The target is a DUF1330 domain-containing protein, and the sequence used may be just one domain of it. The site spans a helical stretch and a neighbouring patch of strand and loop. The binder is an antibody Fv, numbered sequentially along each chain.

Target sequence: MPKGYVIITEDIKDPAGMAEYAKAAGPTMGGATILAVDQKAEVVEGTWHGTQTVVLEFPSVEAAREWYFSDAYQAAAKIRQSVADCNGVILSGFSS

Starting design: VH: EVQLQESGPSLVKPSQTLSLTCSVTGDSSSNNYWNWIRKFPGNKLEYMGYIDYSGDTYYSPSLKSRISITRDTSKNQHYLQLNSVTSEDTATYYCASSKTRYSKRFFYWGQGTTLTVSS VL: DIVMTQSHKFMSTSVGHRVSITCKASQDIRILVAWYQQKPGQSPKLLIYWADDRHTGVPDRFTGSGSGTDFTLTISNVQSEDLADYFCQQGYDENVTFGGGTKLEIK

The two are predicted to dock like this:
């Protein structure tokens, strides 16, 4: 089953509020692996959104969707969106 | 698990430069902030600054004119220099790791090394 | 600088009892407080962050509470190995500051 990946870029407006997001989001993250949290991604071509880039891995794209659209994560996501301008995507990995 | 170990001299004379090394071993695959913190006689902790995984530094305002933090990534080592020391710099010096720029929490600490500034 | 004040330098208790250690910030720092335990001869150990989240491996008898300026570390069912200094720490800005510490003694 291919892995699912979530990439979120965050142009952080309220750094203290990001901690409140992280606290709300943490309990929802049991099915995820945090692969990267990088505040200084090296831009090698083009422009890159945000001051922070987060990469998450899930057992499948379906698991990633279930997490993202869950009531618990959506409550946390409202906090994130109030403290940062964000872009997010869900990607399908290759079969392992 | 990350392990941190401070090393350097235990005695430095006033007006000299204090130089300490933090050696890092274990799994350090994530983006880390490498911090220096000291504990004075009398139990007061003071944050000194950091060097991050990209080589950028932050220095506490009270030390900014005297402090330098550098690294050698090939040796997994970070270095603290504090210039023009006085007896007020006598303390136990710790290196410690954190994961993010904001909301700092120090997950791993070295054992500490006690440095005395005396004639 | 954000000043972190622990009003009690010393506290005494007995095994099995409950103790609360307080910390006050000189300005609103939301939930951005961490608590550390330092046993004699050891380095500090992270107990609590974001006011009430326990770090991995910390017993559930350690609880944190508070927001804004007033924060509390509570140790329920105190054990003899809890003899230590306890420090609060703000992470609100890059210039991290610590409380003056509270030494917990076990009778």
């Amino acid at each position: 089953m291919p892995k699912g990946y979530v990439i979120i870029t965050e142009d952080i407006k309220d750094p203290a509020g990001m901690a409140e997001y992280a606290k709300a989001a943490g309990p929802t993250m049991g099915g995820a692996t945090i692969l990267a949290v990088d505040q200084k991604a090296e831009v090698v071509e083009g422009t890159w959104h945000g001051t922070q880039t987060v990469v998450l891995e899930f057992p499948s794209v379906e698991a990633a969707r279930e997490w993202y659209f869950s009531d618990a994560y959506q409550a946390a996501a409202k906090i994130r969106q109030s403290v940062a301008d964000c872009n997010g995507v869900i990607l399908s990995g290759f079969s392992s | 698990e990350v392990q941190l170990q401070e090393s350097g001299p235990s005695l430095v004379k006033p007006s000299q430069t204090l130089s300490l090394t933090c050696s890092v071993t274990g799994d350090s695959s994530s983006n880390n902030y490498w911090n220096w913190i000291r504990k004075f006689p009398g139990n007061k902790l003071e944050y000194m600054g950091y060097i991050d995984y990209s080589g950028d530094t932050y220095y506490s305002p009270s030390l900014k004119s005297r402090i330098s933090i550098t690294r050698d990534t090939s040796k997994n080592q970070h270095y603290l220099q504090l210039n023009s020391v006085t007896s007020e710099d006598t303390a136990t010096y710790y290196c410690a790791s954190s994961k993010t720029r904001y909301s700092k929490r120090f997950f791993y600490w070295g054992q500490g090394t006690t440095l005395t500034v005396s004639s | 600088d954000i000043v972190m004040t622990q009003s009690h330098k010393f506290m005494s208790t007995s095994v099995g009892h409950r103790v609360s250690i307080t910390c006050k910030a000189s300005q609103d720092i939301r939930i951005l407080v961490a608590w550390y335990q330092q046993k004699p001869g050891q380095s500090p150990k992270l107990l609590i962050y974001w006011a009430d989240d326990r770090h991995t491996g910390v017993p559930d008898r350690f609880t944190g509470s508070g927001s804004g300026t007033d924060f509390t570390l509570t140790i329920s069912n105190v054990q003899s190995e809890d003899l230590a200094d306890y420090f609060c720490q703000q992470g609100y800005d890059e210039n991290v500051t610590f409380g003056g510490g509270t030494k917990l003694e076990i009778k």

At the start, the light chain covers the target's helix from A16 to K23 and forms salt bridges with D14 and K23. The heavy chain holds target D38, Q39 and K40 and touches P15. Every structure and outcome here is computed, and none is measured. Each step mutates the baseline, meaning the best design so far.

## Step 1: heavy-chain 102 and light-chain 30

Should the binder carry heavy-chain Y102->F and light-chain R30->W, its predicted affinity falls sharply. In the baseline, Y102 in CDR-H3 rests against target P15, and R30 in CDR-L1 forms a salt bridge with target D14. The mutations remove a hydroxyl and a positive charge. The variant cannot be placed reliably, and this step alone cannot divide the blame.

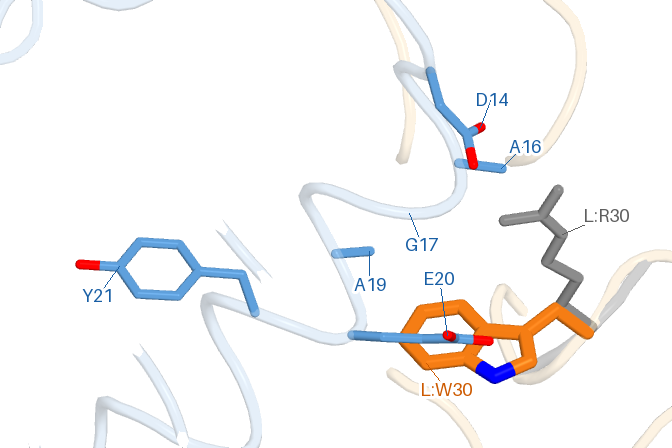
Light-chain R30->W near target D14, A16 and E20, with the variant overlaid on the earlier pose, the old side chain gray, the new one orange and target residues blue. The close-ups each come from a single predicted structure, whose polar contacts are dashed; the description keeps to bonds found in a majority of the models.

## Step 2: light-chain 30 and 52

The light-chain mutations R30->E and D52->E severely compromise predicted affinity, and no dependable pose emerges. The baseline pairs R30 with target D14, and D52 in CDR-L2 with target K23. Reversing the charge beside D14 is the likelier problem, since the other mutation only lengthens an acid, but neither is tested alone.

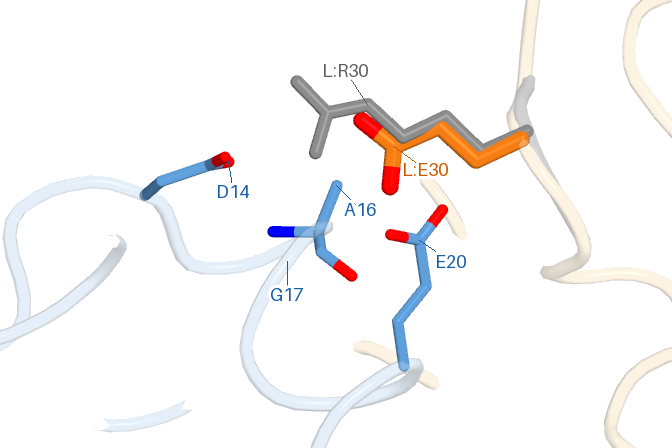
Light-chain R30->E near target D14, A16 and E20, with the variant overlaid on the earlier pose.

## Step 3: heavy-chain 102

Engineered into the baseline alone, heavy-chain Y102->F greatly loosens predicted binding, again leaving the pose uncertain. Phenylalanine keeps the ring, so the tyrosine's packing against target P15 does not explain the loss. The hydroxyl may matter. This mutation could account for step 1 by itself, which leaves the effect of light-chain R30->W unknown.

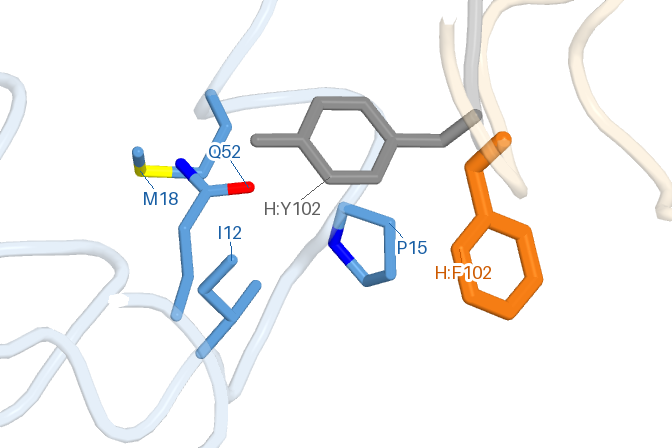
Heavy-chain Y102->F beside target I12, P15, M18 and Q52.

## Step 4: heavy-chain 33

When it comes to heavy-chain Y33->E, predicted binding gets better. The CDR-H1 tyrosine hydrogen-bonds to target Q39, whereas the glutamate makes no lasting contact. Elsewhere in the heavy chain, D56 gains packing against target K40, R101 reaches V37, and Y102 shifts from P15 to A19. The benefit seems indirect, perhaps because the smaller side chain lets the loops resettle. Y33->E joins the baseline.

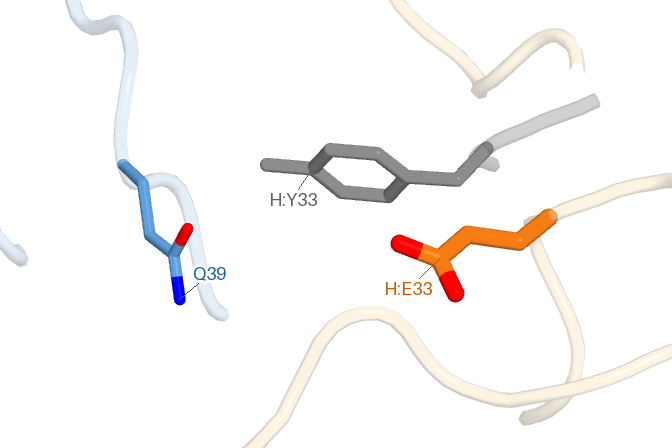
Heavy-chain Y33->E near target Q39.

## Step 5: heavy-chain 56

Predicted binding, given heavy-chain D56->L, drops. The CDR-H2 aspartate both lies against target K40 and pairs with its charge, while leucine keeps only the packing. Heavy-chain Y53 also stops packing against target D38. A purely aliphatic side chain appears to be a poor trade for these contacts.

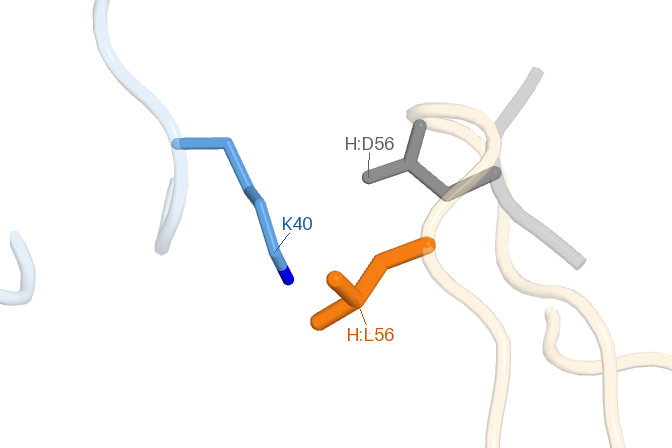
Heavy-chain D56->L beside target K40.

## Step 6: heavy-chain 53 and 56

With heavy-chain Y53->N and D56->E introduced, modelled affinity falls. In CDR-H2, Y53 packs against target D38 and hydrogen-bonds to both D38 and the Q39 backbone. The shorter asparagine sustains none of this. E56 keeps the salt bridge to target K40 but loses the packing. The missing tyrosine is the more plausible cause, though the pairing prevents a firm verdict.

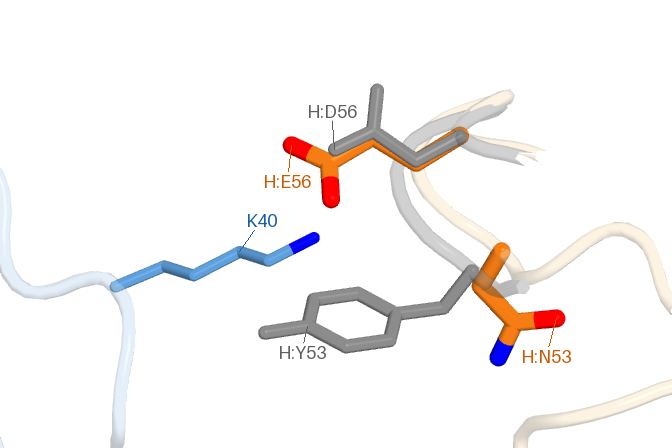
Heavy-chain Y53->N and D56->E near target K40, with the old binder overlaid on the new pose.

## Step 7: heavy-chain 56 and light-chain 31

Should the binder carry heavy-chain D56->W and light-chain I31->W, its affinity is expected to fall steeply. The baseline has D56 paired with target K40, and I31 in CDR-L1 lying against target E20 and K23. The variant has no trustworthy pose. Tryptophan might crowd either position, but the cause is unresolved.

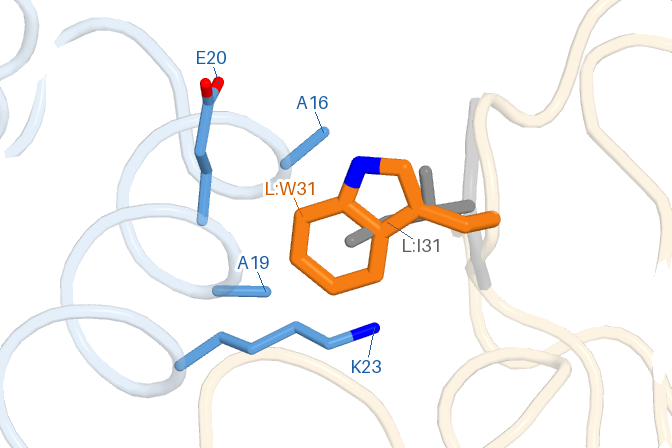
Light-chain I31->W beside target A16, A19, E20 and K23.

## Step 8: heavy-chain 103

The heavy-chain S103->E mutation boosts predicted affinity. This CDR-H3 serine has no consistent contact, and the longer glutamate just grazes target A19. Heavy-chain Y102 returns to target P15 and leaves A22, while R101 lets go of V37. The glutamate forms no salt bridge, so a change in how the loop sits may explain the gain. S103->E is carried forward.

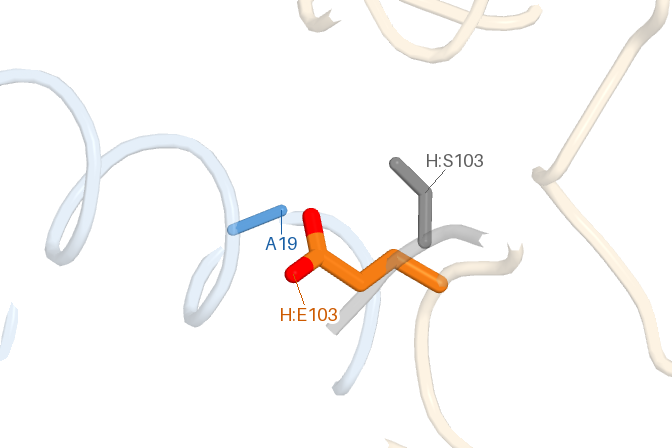
Heavy-chain S103->E near target A19.

## Step 9: heavy-chain 100 and light-chain 53

Engineered into the baseline together, heavy-chain T100->L and light-chain D53->T tighten predicted binding. In CDR-H3, the larger leucine turns a marginal contact with target Q39 into real packing. In CDR-L2, threonine gives up the salt bridge to target K23 and only brushes it. Light-chain W50 gains a backbone hydrogen bond with K23, while light-chain I31 stops packing there.

The gain belongs to the pair, and both mutations are kept. Light-chain D52 still pairs with K23, which may make the second acid expendable.

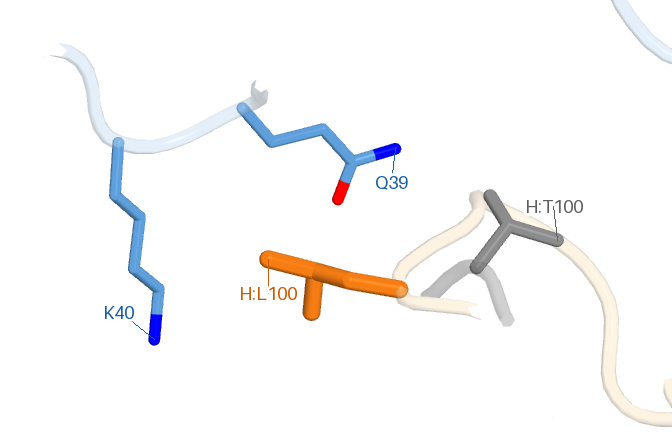
Heavy-chain T100->L beside target Q39 and K40.

## Step 10: heavy-chain 53

When it comes to heavy-chain Y53->H, predicted binding gets worse. Here the tyrosine packs against target D38 and hydrogen-bonds to D38 and the K40 backbone. Histidine is also aromatic and polar, yet it holds no stable contact. Together with the asparagine of step 6, this suggests that the position needs tyrosine's reach.

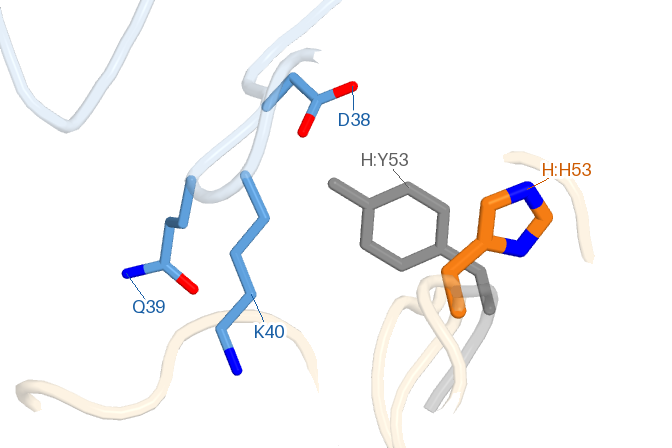
Heavy-chain Y53->H near target D38, Q39 and K40.

## Step 11: heavy-chain 56

Predicted binding, given heavy-chain D56->Y, stays about level. The salt bridge to target K40 disappears and the tyrosine hardly meets the lysine, so that bridge seems dispensable in this baseline. The contacts do not explain why tyrosine is tolerated when leucine, in an earlier baseline, is not. D56 stays.

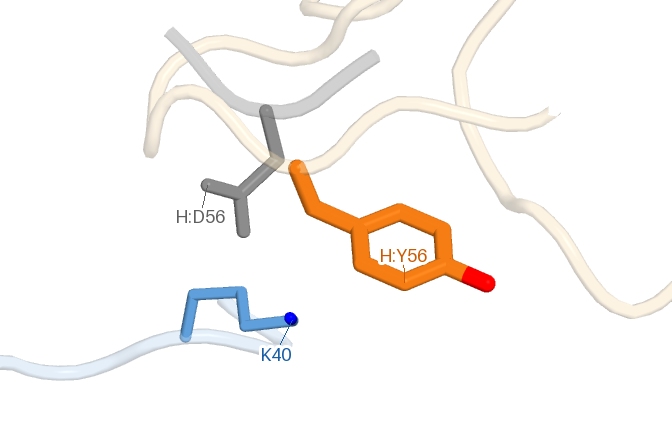
Heavy-chain D56->Y near target K40.

## Step 12: light-chain 31 and 32

With light-chain I31->F and L32->G introduced, computed affinity falls a long way. Phenylalanine extends the isoleucine's contact with target E20 to A19 and K23. Glycine, however, loses the leucine's packing against target A16 and A19, and heavy-chain Y102 leaves P15. Uncovering the alanines is a plausible cause, although the bulkier residue at 31 could also contribute. Broader contact at one position does not rescue the pair.

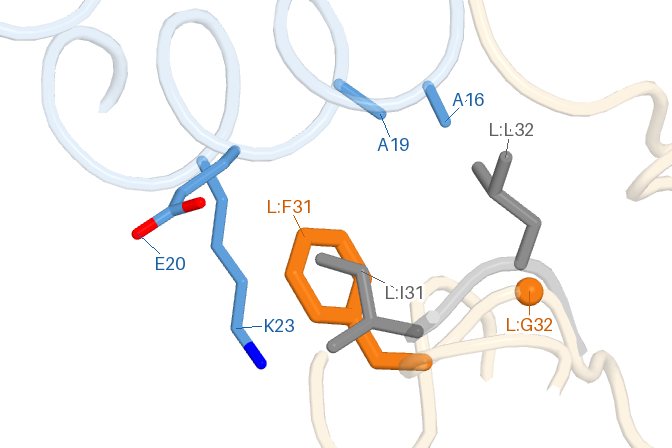
Light-chain I31->F and L32->G beside target A16, A19, E20 and K23.

## Step 13: heavy-chain 98 and 101

Should the binder carry heavy-chain S98->N and R101->L, its predicted affinity holds roughly steady. In CDR-H3, neither residue at 98 engages the target, and both residues at 101 only skim target Q39. Heavy-chain Y102 trades target P15 for A22, and light-chain L32 loses A19. The mutated positions look peripheral, and the baseline is unchanged.

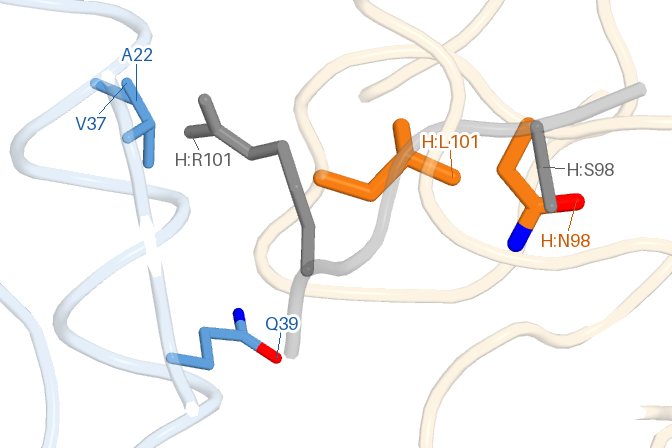
Heavy-chain R101->L and S98->N near target A22, V37 and Q39.

## Step 14: light-chain 50

The light-chain W50->E mutation badly compromises predicted affinity. The CDR-L2 tryptophan lies across target A22 and K23. Glutamate keeps the packing and backbone hydrogen bond with K23, but it loses A22 and forms no salt bridge. Heavy-chain Y53 gains packing against target K40 without making up the deficit. This part of the helix appears to need a broad hydrophobic cover, even with a lysine in it.

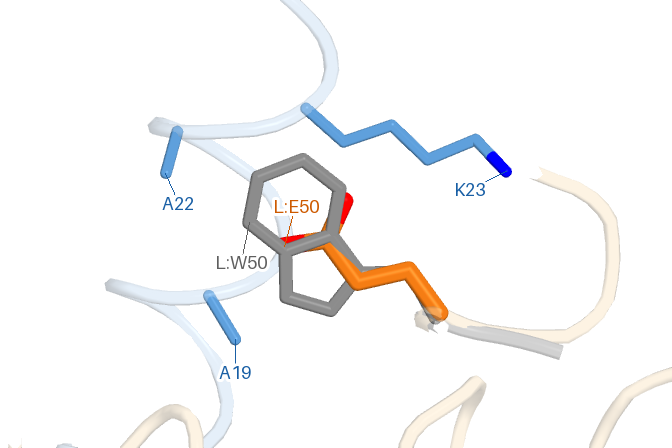
Light-chain W50->E beside target A19, A22 and K23.

## Step 15: heavy-chain 102

Engineered into the baseline, heavy-chain Y102->A loosens predicted binding. The tyrosine now sits against target I12, P15 and M18, and alanine reaches only P15. Heavy-chain Y53 also loses its packing against target D38 and its bond to the K40 backbone, while light-chain L32 loses A19. The tyrosine may therefore help position the wider interface.

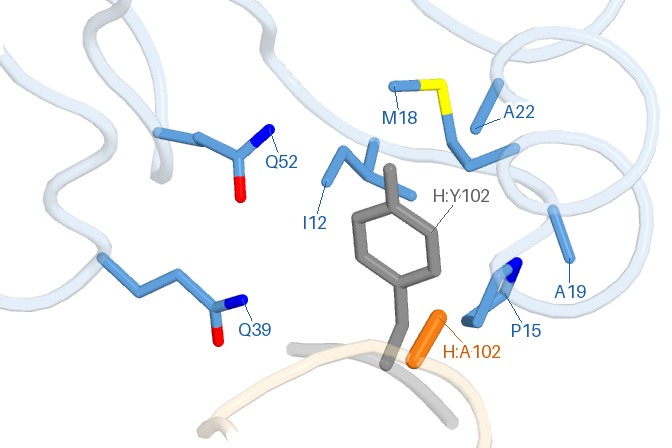
Heavy-chain Y102->A near target I12, P15, M18 and A19.

## Step 16: heavy-chain 52

When it comes to heavy-chain D52->N, modelled binding gets worse. The CDR-H2 aspartate forms a salt bridge with target K40, while asparagine has no persistent contact. The two are nearly the same shape, which points to the negative charge as the useful feature.

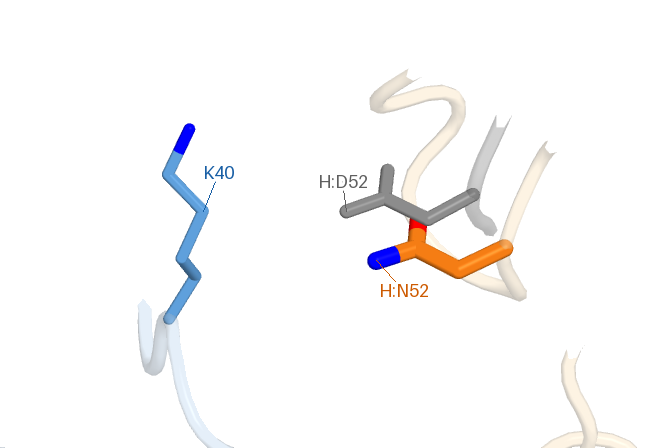
Heavy-chain D52->N near target K40.

## Step 17: heavy-chain 52

Predicted binding, given heavy-chain D52->G, drops. Glycine loses the salt bridge to target K40, and heavy-chain D56 loses its bridge too. This again supports an acid at 52, with added loop flexibility a possible reason for the knock-on loss.

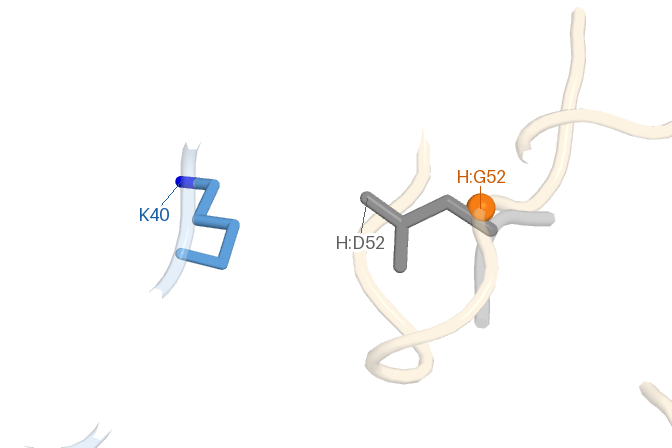
Heavy-chain D52->G near target K40.

## Step 18: heavy-chain 102

With heavy-chain Y102->V introduced, predicted affinity falls. Valine touches target A19 instead of I12, P15 and M18, and light-chain L32 loses its own contact with A19. Phenylalanine, alanine and valine all fare worse than tyrosine, suggesting that both the ring and its hydroxyl contribute.

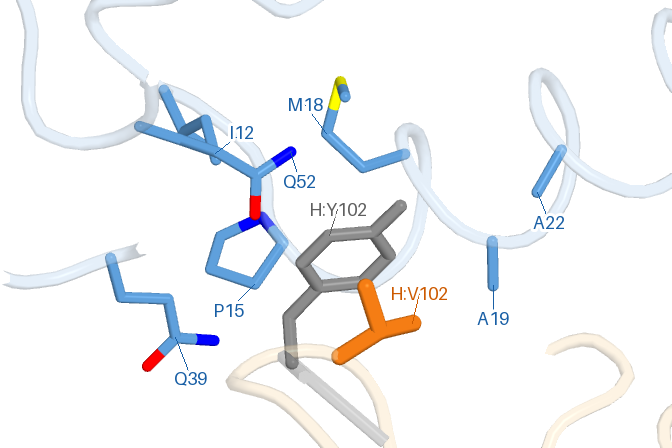
Heavy-chain Y102->V near target I12, P15, M18 and A19.

## The resulting design

The best design is the one from step 9, carrying heavy-chain Y33->E, T100->L and S103->E and light-chain D53->T. Its predicted binding is far better than that of the start, with moderate confidence in the modelled interface.

Final design: VH: EVQLQESGPSLVKPSQTLSLTCSVTGDSSSNNEWNWIRKFPGNKLEYMGYIDYSGDTYYSPSLKSRISITRDTSKNQHYLQLNSVTSEDTATYYCASSKLRYEKRFFYWGQGTTLTVSS VL: DIVMTQSHKFMSTSVGHRVSITCKASQDIRILVAWYQQKPGQSPKLLIYWADTRHTGVPDRFTGSGSGTDFTLTISNVQSEDLADYFCQQGYDENVTFGGGTKLEIK

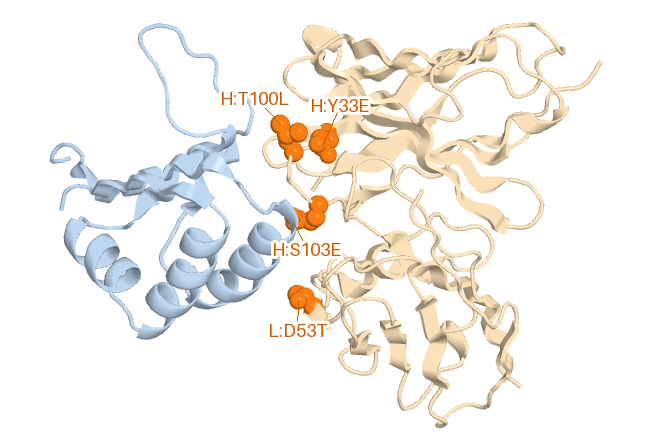
The final complex, with the target pale blue, the binder pale orange and side chains that differ from the start as orange spheres.

## What this target wants

On the helix, the predictions favor large ring systems in two places: heavy-chain Y102 against target I12, P15 and M18, and light-chain W50 across A22 and K23. Light-chain L32 and Y92 cover target A16, with L32 also on A19 and I31 on E20. Light-chain R30 pairs with target D14 and E20, and light-chain D52 with K23. Of these light-chain positions, only W50 is tested alone, so the case for the others is less certain.

On the strand and loop, the predictions favor heavy-chain Y53, which is long enough to hydrogen-bond to target D38 and the nearby backbone, and an acid at heavy-chain 52 for K40. Heavy-chain 56 accepts aspartate or tyrosine. Glutamates at heavy-chain 33 and 103 are favored despite limited direct contact, as is heavy-chain L100 against target Q39 when combined with light-chain T53.

The predictions argue against shortening either key tyrosine, removing the hydroxyl of heavy-chain Y102, neutralizing heavy-chain D52, or placing leucine at heavy-chain 56 or glutamate at light-chain 50. On the weaker evidence of paired mutations, they also discourage an acid at light-chain 30, bulky aromatics at light-chain 31 and glycine at light-chain 32.